A phenylalanine near the end of a helix stands out among the mostly charged and polar residues of this site on a carbonic anhydrase from the Parcubacteria group. The binder is a nanobody, numbered sequentially along its chain rather than by an antibody scheme. All structures and binding effects described here are computed, not measured.

Target sequence: MKKHTCKNFIIHCIDFRFQKAHEELISKLGINYGDFDRVAVAGGAGNFEQLRTHAEISNRLHDTDTVILTIHEDCGAGAKKEDFTKAKEIANEFFSQVKLVHINLDGSIEEL

Starting nanobody: QVQLQESGGGSVQPGGSLTLSCAASGYDSDIKSMGWFRQAPGKENEGVAAIRLKDDSTTYADSVKGRFTISRDNAKDTVYLRMNSLKPEDTAIYYCASLSARAISPRYVDYWGQGTQVTVSS

Modelled complex:
Amino acid sequence: MKKHTCKNFIIHCIDFRFQKAHEELISKLGINYGDFDRVAVAGGAGNFEQLRTHAEISNRLHDTDTVILTIHEDCGAGAKKEDFTKAKEIANEFFSQVKLVHINLDGSIEEL
Amino acid sequence: QVQLQESGGGSVQPGGSLTLSCAASGYDSDIKSMGWFRQAPGKENEGVAAIRLKDDSTTYADSVKGRFTISRDNAKDTVYLRMNSLKPEDTAIYYCASLSARAISPRYVDYWGQGTQVTVSS
């Protein structure tokens, strides 16, 4: 039995333009600090290798079962909305609940 | 360290039933699911069924849906595979496995049992 757990795993891009939107997303979803793992990688959820690696770790060590997959508009690493299809396939290997979130340049948040 | 021991294999005629058991000893908090894989001679290992320890939700290979049922007994740390309507193509060595994921994939197996033979022939 693990001694420390949290419910949510969140993956988003390193892009500095979206820091406020990421904090607004957490609030919008009702997720409290202390109740999520967070990974920032180039491309966010469109970085399939890093998604798989960290989803495995987060689920294994912290028993997380909800993932928030984010991709933002104008991603310099090339992540696009189309990547959510494969990102969701990967996420379903570990999590029973998957949320897909696209963040626009104006900071608006779209849950798909 | 976890050890897995299967039992309940054997020979049965087509249309028959068998129930496999897997007793787990030891503990690993990283285990997320328990499941069954099988390997027929000359074929790759394939996932059959898994049960998630957190909520007992189940996953089945398409080839066994409606015929096989995976279940568990928390009090005895035992996982069961009830196999009904058995066909000759179900003939294989069946392995109990612990998984670090939801998916029934050898990629995520941490511990394997020794295997138990199931033979379905007329």
């Amino acid at each position: 039995m693990k001694k420390h757990t949290c419910k949510n795993f969140i993956i988003h891009c390193i892009d500095f333009r979206f820091q406020k939107a990421h904090e607004e997303l957490i609030s919008k979803l009702g997720i409290n600090y202390g109740d999520f793992d967070r990974v920032a990688v180039a491309g966010g959820a469109g970085n399939f290798e890093q998604l798989r690696t960290h989803a495995e770790i987060s689920n294994r060590l912290h028993d997380t079962d909800t993932v928030i997959l984010t991709i933002h508009e104008d991603c310099g690493a090339g992540a696009k909305k189309e990547d959510f299809t494969k990102a969701k396939e990967i996420a379903n290997e570990f999590f029973s609940q998957v949320k897909l979130v696209h963040i626009n340049l104006d900071g608006s948040i779209e849950e798909l | 360290q976890v050890q897995l021991q299967e039992s309940g294999g054997g020979s049965v005629q087509p249309g028959g039933s068998l129930t496999l058991s897997c007793a787990a000893s030891g503990y690993d908090s990283d285990i997320k699911s328990m499941g069954w894989f099988r390997q027929a001679p000359g074929k790759e290992n394939e996932g059959v069924a898994a049960i998630r320890l957190k909520d007992d939700s189940t996953t089945y290979a398409d080839s066994v849906k409606g015929r096989f049922t995976i279940s568990r007994d928390n009090a005895k740390d035992t996982v069961y595979l009830r196999m009904n309507s058995l066909k000759p193509e179900d003939t294989a060595i069946y392995y109990c496995a612990s998984l670090s994921a939801r998916a029934i994939s050898p990629r995520y197996v941490d511990y394997w049992g020794q295997g138990t033979q199931v033979t379905v022939s007329s």

Each mutant is compared with the template, the best design up to that point. Mutations always refer to the nanobody.

What does R102I do in CDR3? It is predicted to be severely damaging. The arginine hydrogen-bonds to the backbone of target N92 and F95, pairs backbone to backbone with E93, and lies against F94, F95 and S96. The mutant has no reliable docked position, perhaps because isoleucine lacks both the reach and the polar tip.

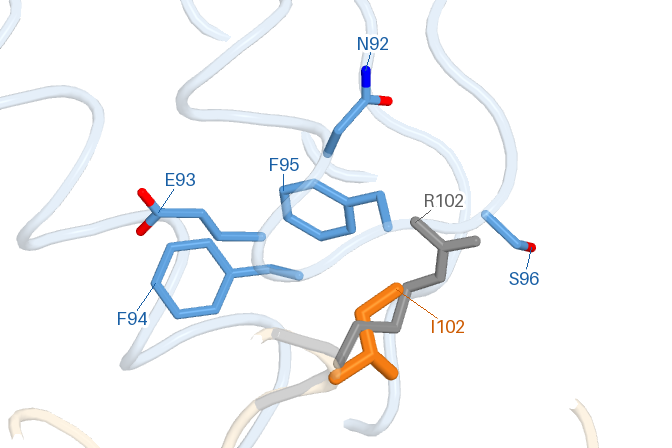
R102I beside target residues N92 to S96, with the old side chain gray, the new one orange and the target's residues blue. Here and below, any dashes link polar atoms that lie close in one sampled model; a bond that most other predictions lack is treated as absent in the text.

How does S29A fare in CDR1? It is predicted to be harmless, with no real gain. Serine has no consistent partner, while alanine makes a backbone hydrogen bond to target K3. The hydroxyl appears dispensable, but the template keeps serine.

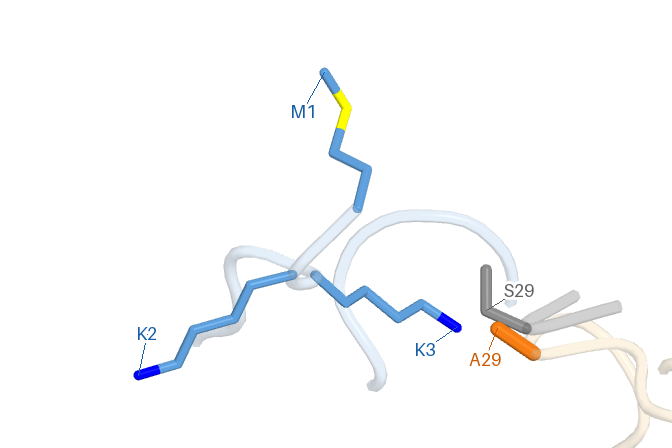
S29A near target M1, K2 and K3.

What happens with Y108F in CDR3? The calculation disfavors it. Tyrosine hydrogen-bonds to target R52 and E93 while resting against E93 and F94. With phenylalanine, the complex cannot be modelled with confidence. Only the hydroxyl is removed, so its hydrogen bonds probably help to position the ring.

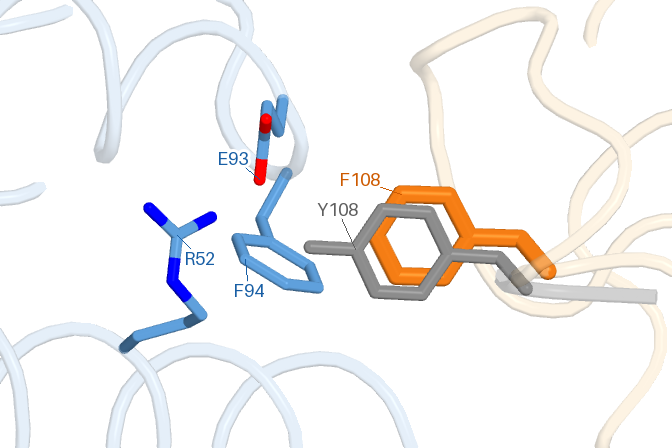
Y108F with target R52, E93 and F94.

What about S100F, also in CDR3? It is predicted to be tolerated, leaving binding about level. Serine only grazes target E56 and N59, whereas phenylalanine presses against E56 and R60. Meanwhile, nanobody K54 loses its hydrogen bond to the backbone of target D63, which may cancel the gain. The mutation is not kept.

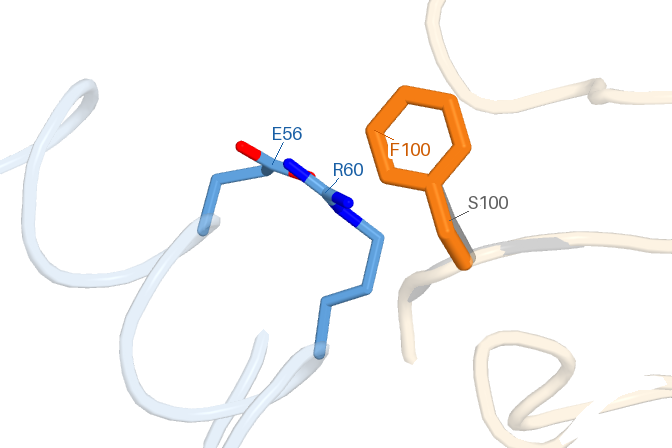
S100F next to target E56 and R60.

And S100I at the same position? This mutation is predicted to strengthen binding, and the mutant becomes the template. Isoleucine also reaches target E56 and R60, but the K54 bond survives, and nanobody S29 now rests on target K3. Charged side chains have nonpolar stems, and a compact branched residue may cover these more comfortably than a large ring.

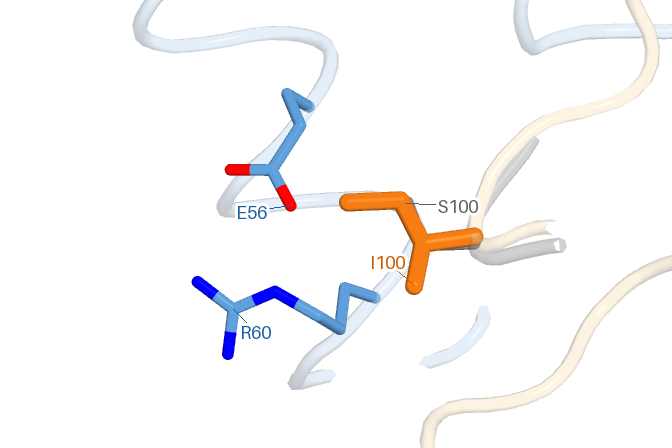
S100I next to target E56 and R60.

How does the pair I100E/Y108F behave? It is expected to hurt badly. No dependable arrangement emerges to replace the isoleucine's contacts with target E56 and R60 or the tyrosine's bonds to R52 and E93. Glutamate could repel E56, but Y108F was already unfavorable alone, so the blame cannot be apportioned.

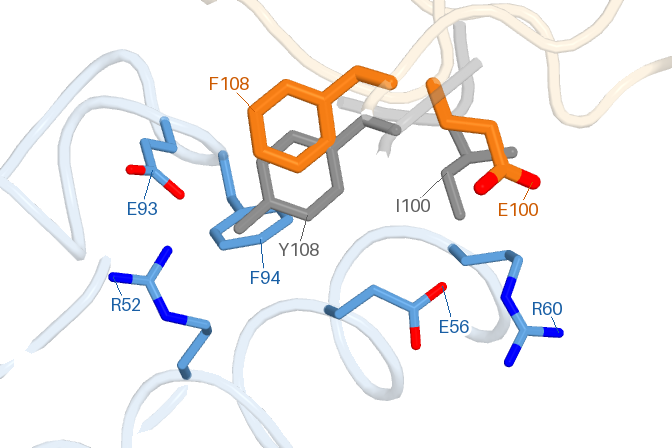
I100E/Y108F with target R52, E56, R60, E93 and F94.

What comes of P106L in CDR3? The calculation is essentially indifferent to it. Neither proline nor leucine makes lasting contact with the target, so the added nonpolar surface seems to have nothing to cover. Proline stays.

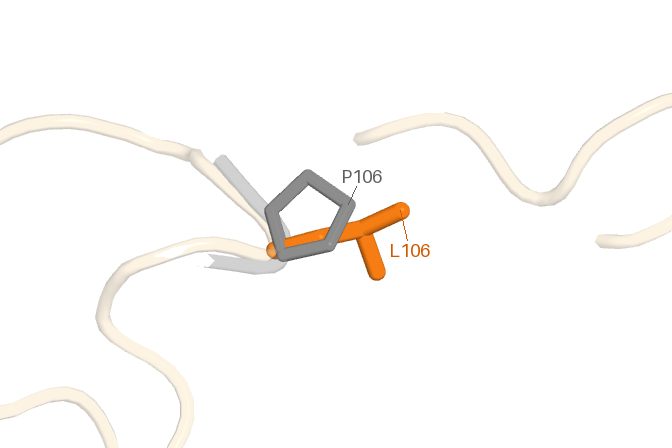
P106L, with no target residue close enough to be drawn.

What is the effect of Y108K? It is predicted to weaken binding sharply. The tyrosine's hydrogen bonds and its fit against target E93 and F94 give way to an uncertain placement. Lysine could in principle pair with E93, but it has no ring and would bring positive charge near target R52.

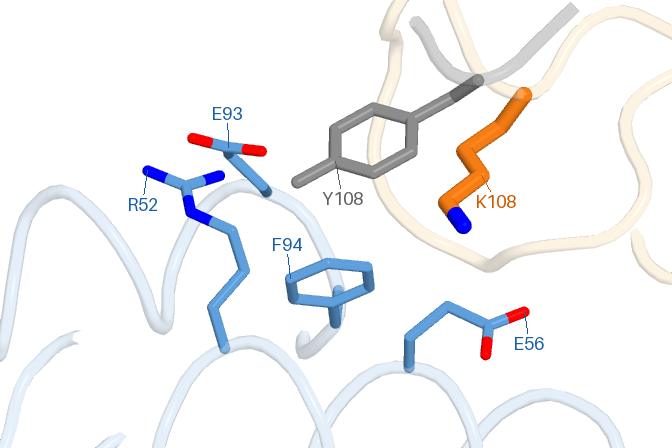
Y108K with target R52, E56, E93 and F94.

Next, what does A103W do in CDR3? It is predicted to be harmful. Like alanine, tryptophan touches target E93 and shares a backbone hydrogen bond with it, so the extra bulk finds no new partner. Neighboring R102 gains contact with target N92 and loses S96. That hints at a shifted loop, though the contacts do not fully explain the decline.

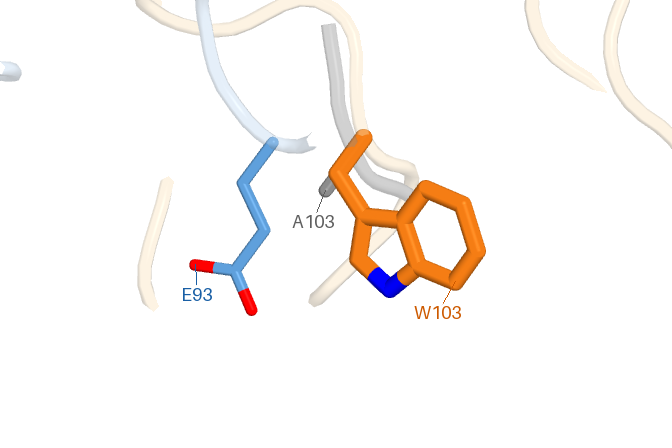
A103W beside target E93.

How does CDR1 respond to K32Q? The change is expected to hurt. Although it sits near the like charge of target K3, the lysine forms a salt bridge with D63, hydrogen-bonds to the backbone of N59, and leans on N59 and R60. Glutamine merely brushes these residues, and nanobody S29 slips off K3. The lysine's charge and length both seem useful.

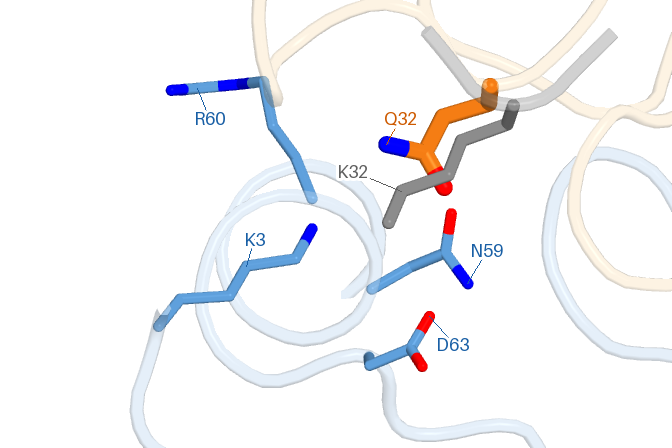
K32Q with target K3, N59, R60 and D63.

What follows from K32S/A101N, spanning CDR1 and CDR3? The pair is strongly disfavored by the calculation, and no credible complex results. Serine cannot supply the salt bridge to target D63, and asparagine puts a polar group where alanine met the ring of F94. Either or both could be responsible.

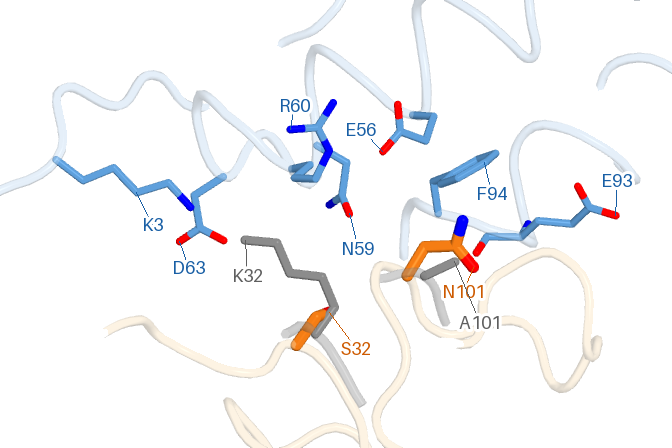
K32S/A101N laid onto the template's pose, with target residues including K3, R60, D63 and F94.

What does R102N bring? It is predicted to be highly damaging. Asparagine keeps the backbone pairing with target E93, touches F94 and hydrogen-bonds to its backbone. However, the arginine's bonds to N92 and F95 disappear, as does its packing against E93, F95 and S96. A short polar side chain apparently cannot span this stretch.

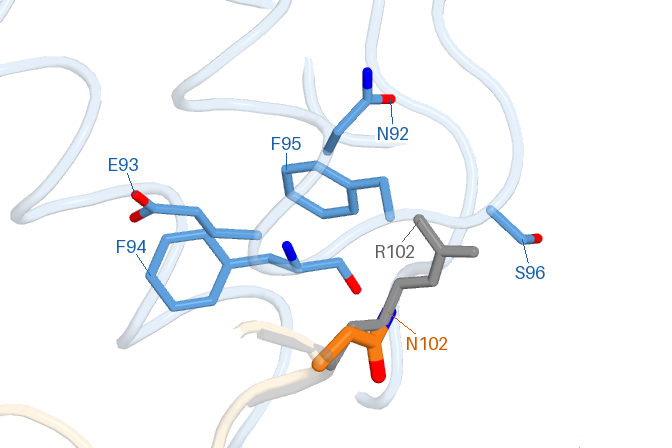
R102N beside target N92 to S96.

How does R102H/Y108R turn out? It is predicted to weaken binding greatly, and the nanobody finds no convincing position. Histidine is shorter than the arginine that ran along target N92 to S96, while the new arginine replaces a ring that touched F94 and bonded to R52 and E93. Their separate effects are unknown.

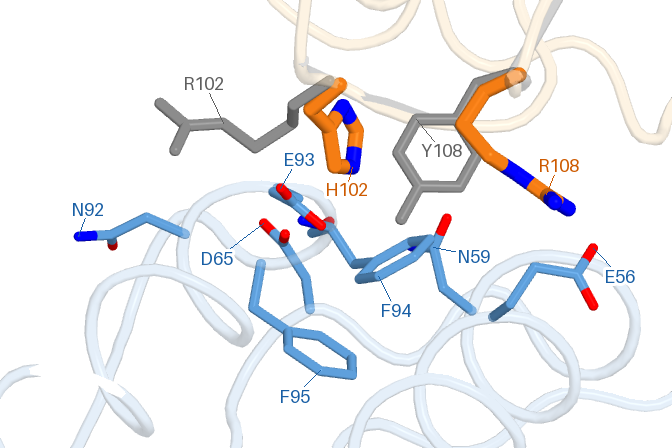
R102H/Y108R laid onto the template's pose, with target residues including D65, N92, E93, F94 and F95.

What about the charge reversal K32E? It is expected to hurt a great deal, and the model gives no trustworthy placement. A carboxylate might suit target K3, but it would repel D63 and could not donate the lysine's hydrogen bond to N59. As with glutamine, the pairing with D63 seems to outweigh relief from K3.

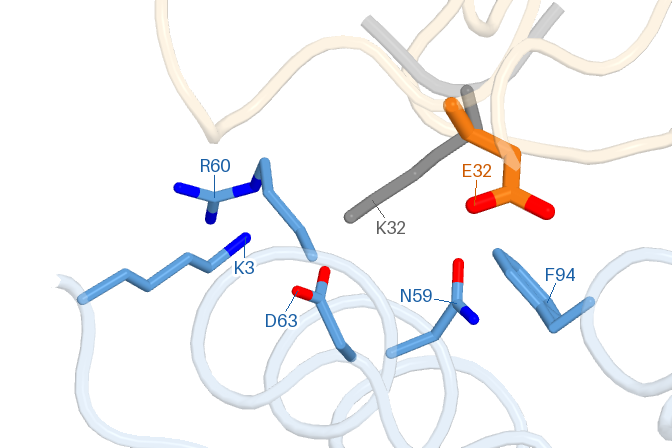
K32E with target K3, N59, R60, D63 and F94.

What happens with D30Y/R102L, in CDR1 and CDR3? Together they are predicted to be harmful. Tyrosine extends the aspartate's contact with target R60 to K3 and L61. Leucine, however, retains only its packing and backbone bond with E93. Nanobody A103 loses its hold on E93, and nanobody R52 trades a salt bridge with target D65 for a hydrogen bond to the N92 backbone. Losing R102 is a plausible cause, but neither mutation is tested alone.

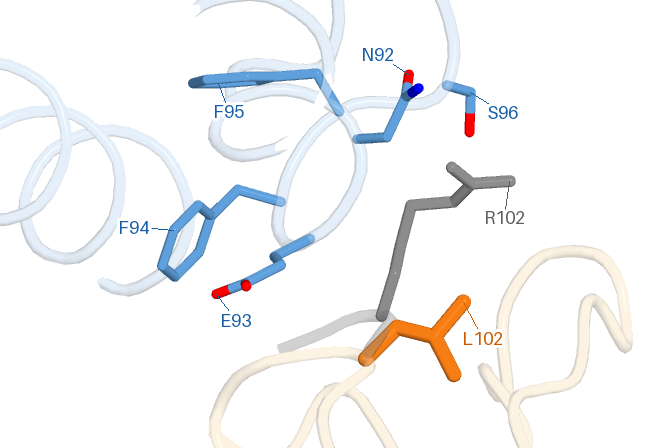
The R102L mutation beside target N92 to S96.

How does R102Q compare with the template? It is predicted to weaken binding. Glutamine reproduces the arginine's hydrogen bonds to target N92, E93 and F95, yet packs only against F94. Those bonds may explain why it costs less than asparagine, while the remaining deficit points to arginine's length or charge.

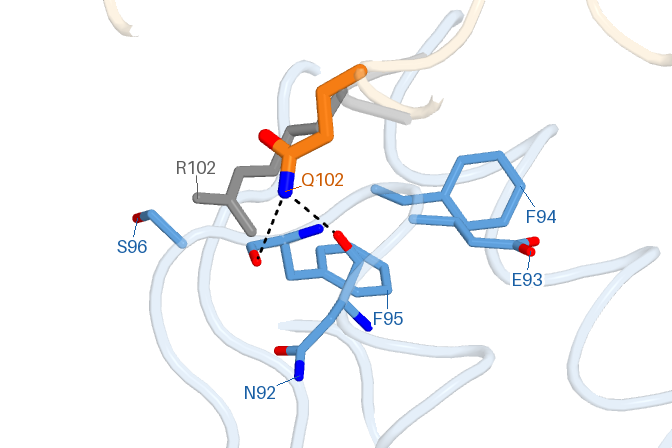
R102Q beside target N92 to S96.

What is the result of R102G/R107G in CDR3? The calculation heavily disfavors it and yields no well-defined complex. The pair removes the side chain lying along target N92 to S96, and another that touches target R52 despite their like charges. Two glycines may also loosen the loop, and R107G cannot be judged separately.

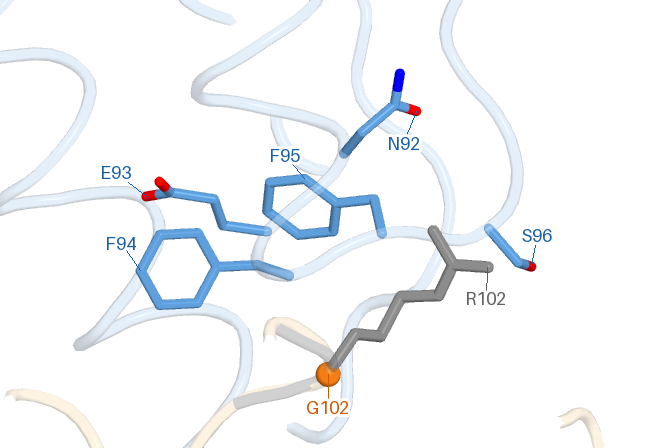
The R102G mutation laid onto the template's pose, beside target N92 to S96.

What does D110S do near the end of CDR3? It is predicted to be advantageous and is carried into the template. Neither residue has a regular contact with the target, and nanobody K32 even loses its hydrogen bond and packing with target N59. The contacts do not explain the gain, which might reflect loop shape or the removal of a negative charge.

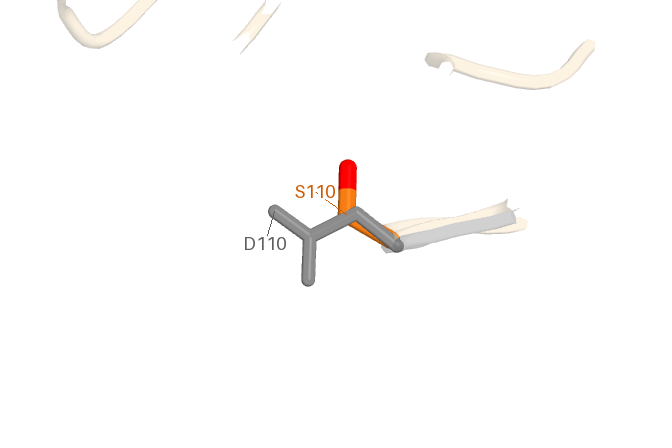
D110S, with no target residue close enough to be drawn.

And R52N/S105K, in CDR2 and CDR3? The pair is predicted to be helpful, and both mutations are kept. Nanobody position 52 gives up its salt bridge to target D65 and makes no lasting contact, while R102 takes over D65 and swaps its hydrogen bond to the N92 backbone for one to F94. Lysine at 105, where serine had no partner, forms a salt bridge with target E93 despite lying near target R52. Nanobody K54 loses its bond to target D63, and R107 no longer rests on target R52. The rearranged charge pairs may account for the gain, but neither mutation can be credited alone.

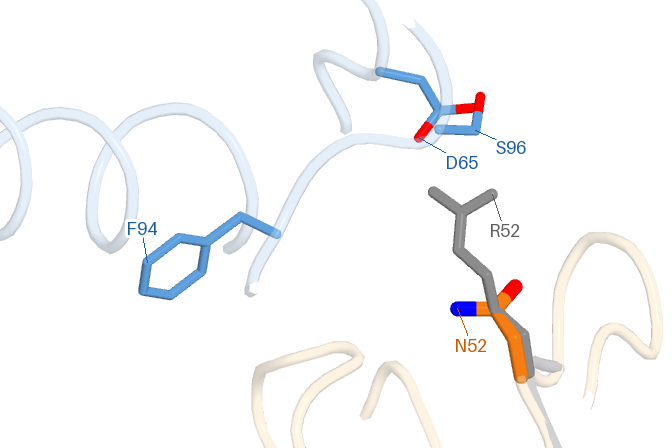
The nanobody's R52N mutation with target D65, F94 and S96.

The best design overall combines R52N/S100I/S105K/D110S. It is predicted to bind far better than the starting nanobody, although its modelled interface is only moderately certain.

Final nanobody: QVQLQESGGGSVQPGGSLTLSCAASGYDSDIKSMGWFRQAPGKENEGVAAINLKDDSTTYADSVKGRFTISRDNAKDTVYLRMNSLKPEDTAIYYCASLIARAIKPRYVSYWGQGTQVTVSS

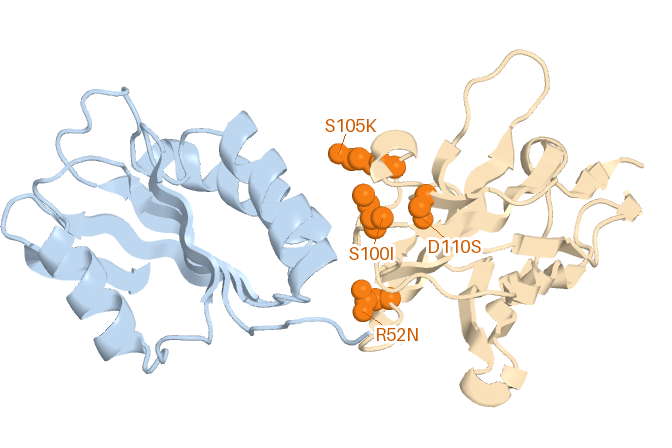
The final complex, with the target pale blue, the nanobody pale orange and the side chains that differ from the start as orange spheres.

What does this target want from a binder? The predictions favor a CDR3 laid against target E93 and F94. That means a long, positive arginine at 102, reaching along to S96 and pairing with D65, and a tyrosine at 108, whose hydroxyl meets target R52 and E93. Alanines at 101 and 103 sit close against this stretch, and isoleucine at 100 covers target E56 and R60. In CDR1, the calculations favor lysine at 32, facing target D63, while D30 pairs with target R60.

Serine at 110 is favored for reasons that remain unclear, as is the combination of asparagine at 52 with lysine at 105. The changes tried at 29 and 106 make little predicted difference. The predictions argue against shortening or neutralizing R102, removing the hydroxyl or ring of Y108, taking the positive charge from K32, or putting a bulky tryptophan at 103.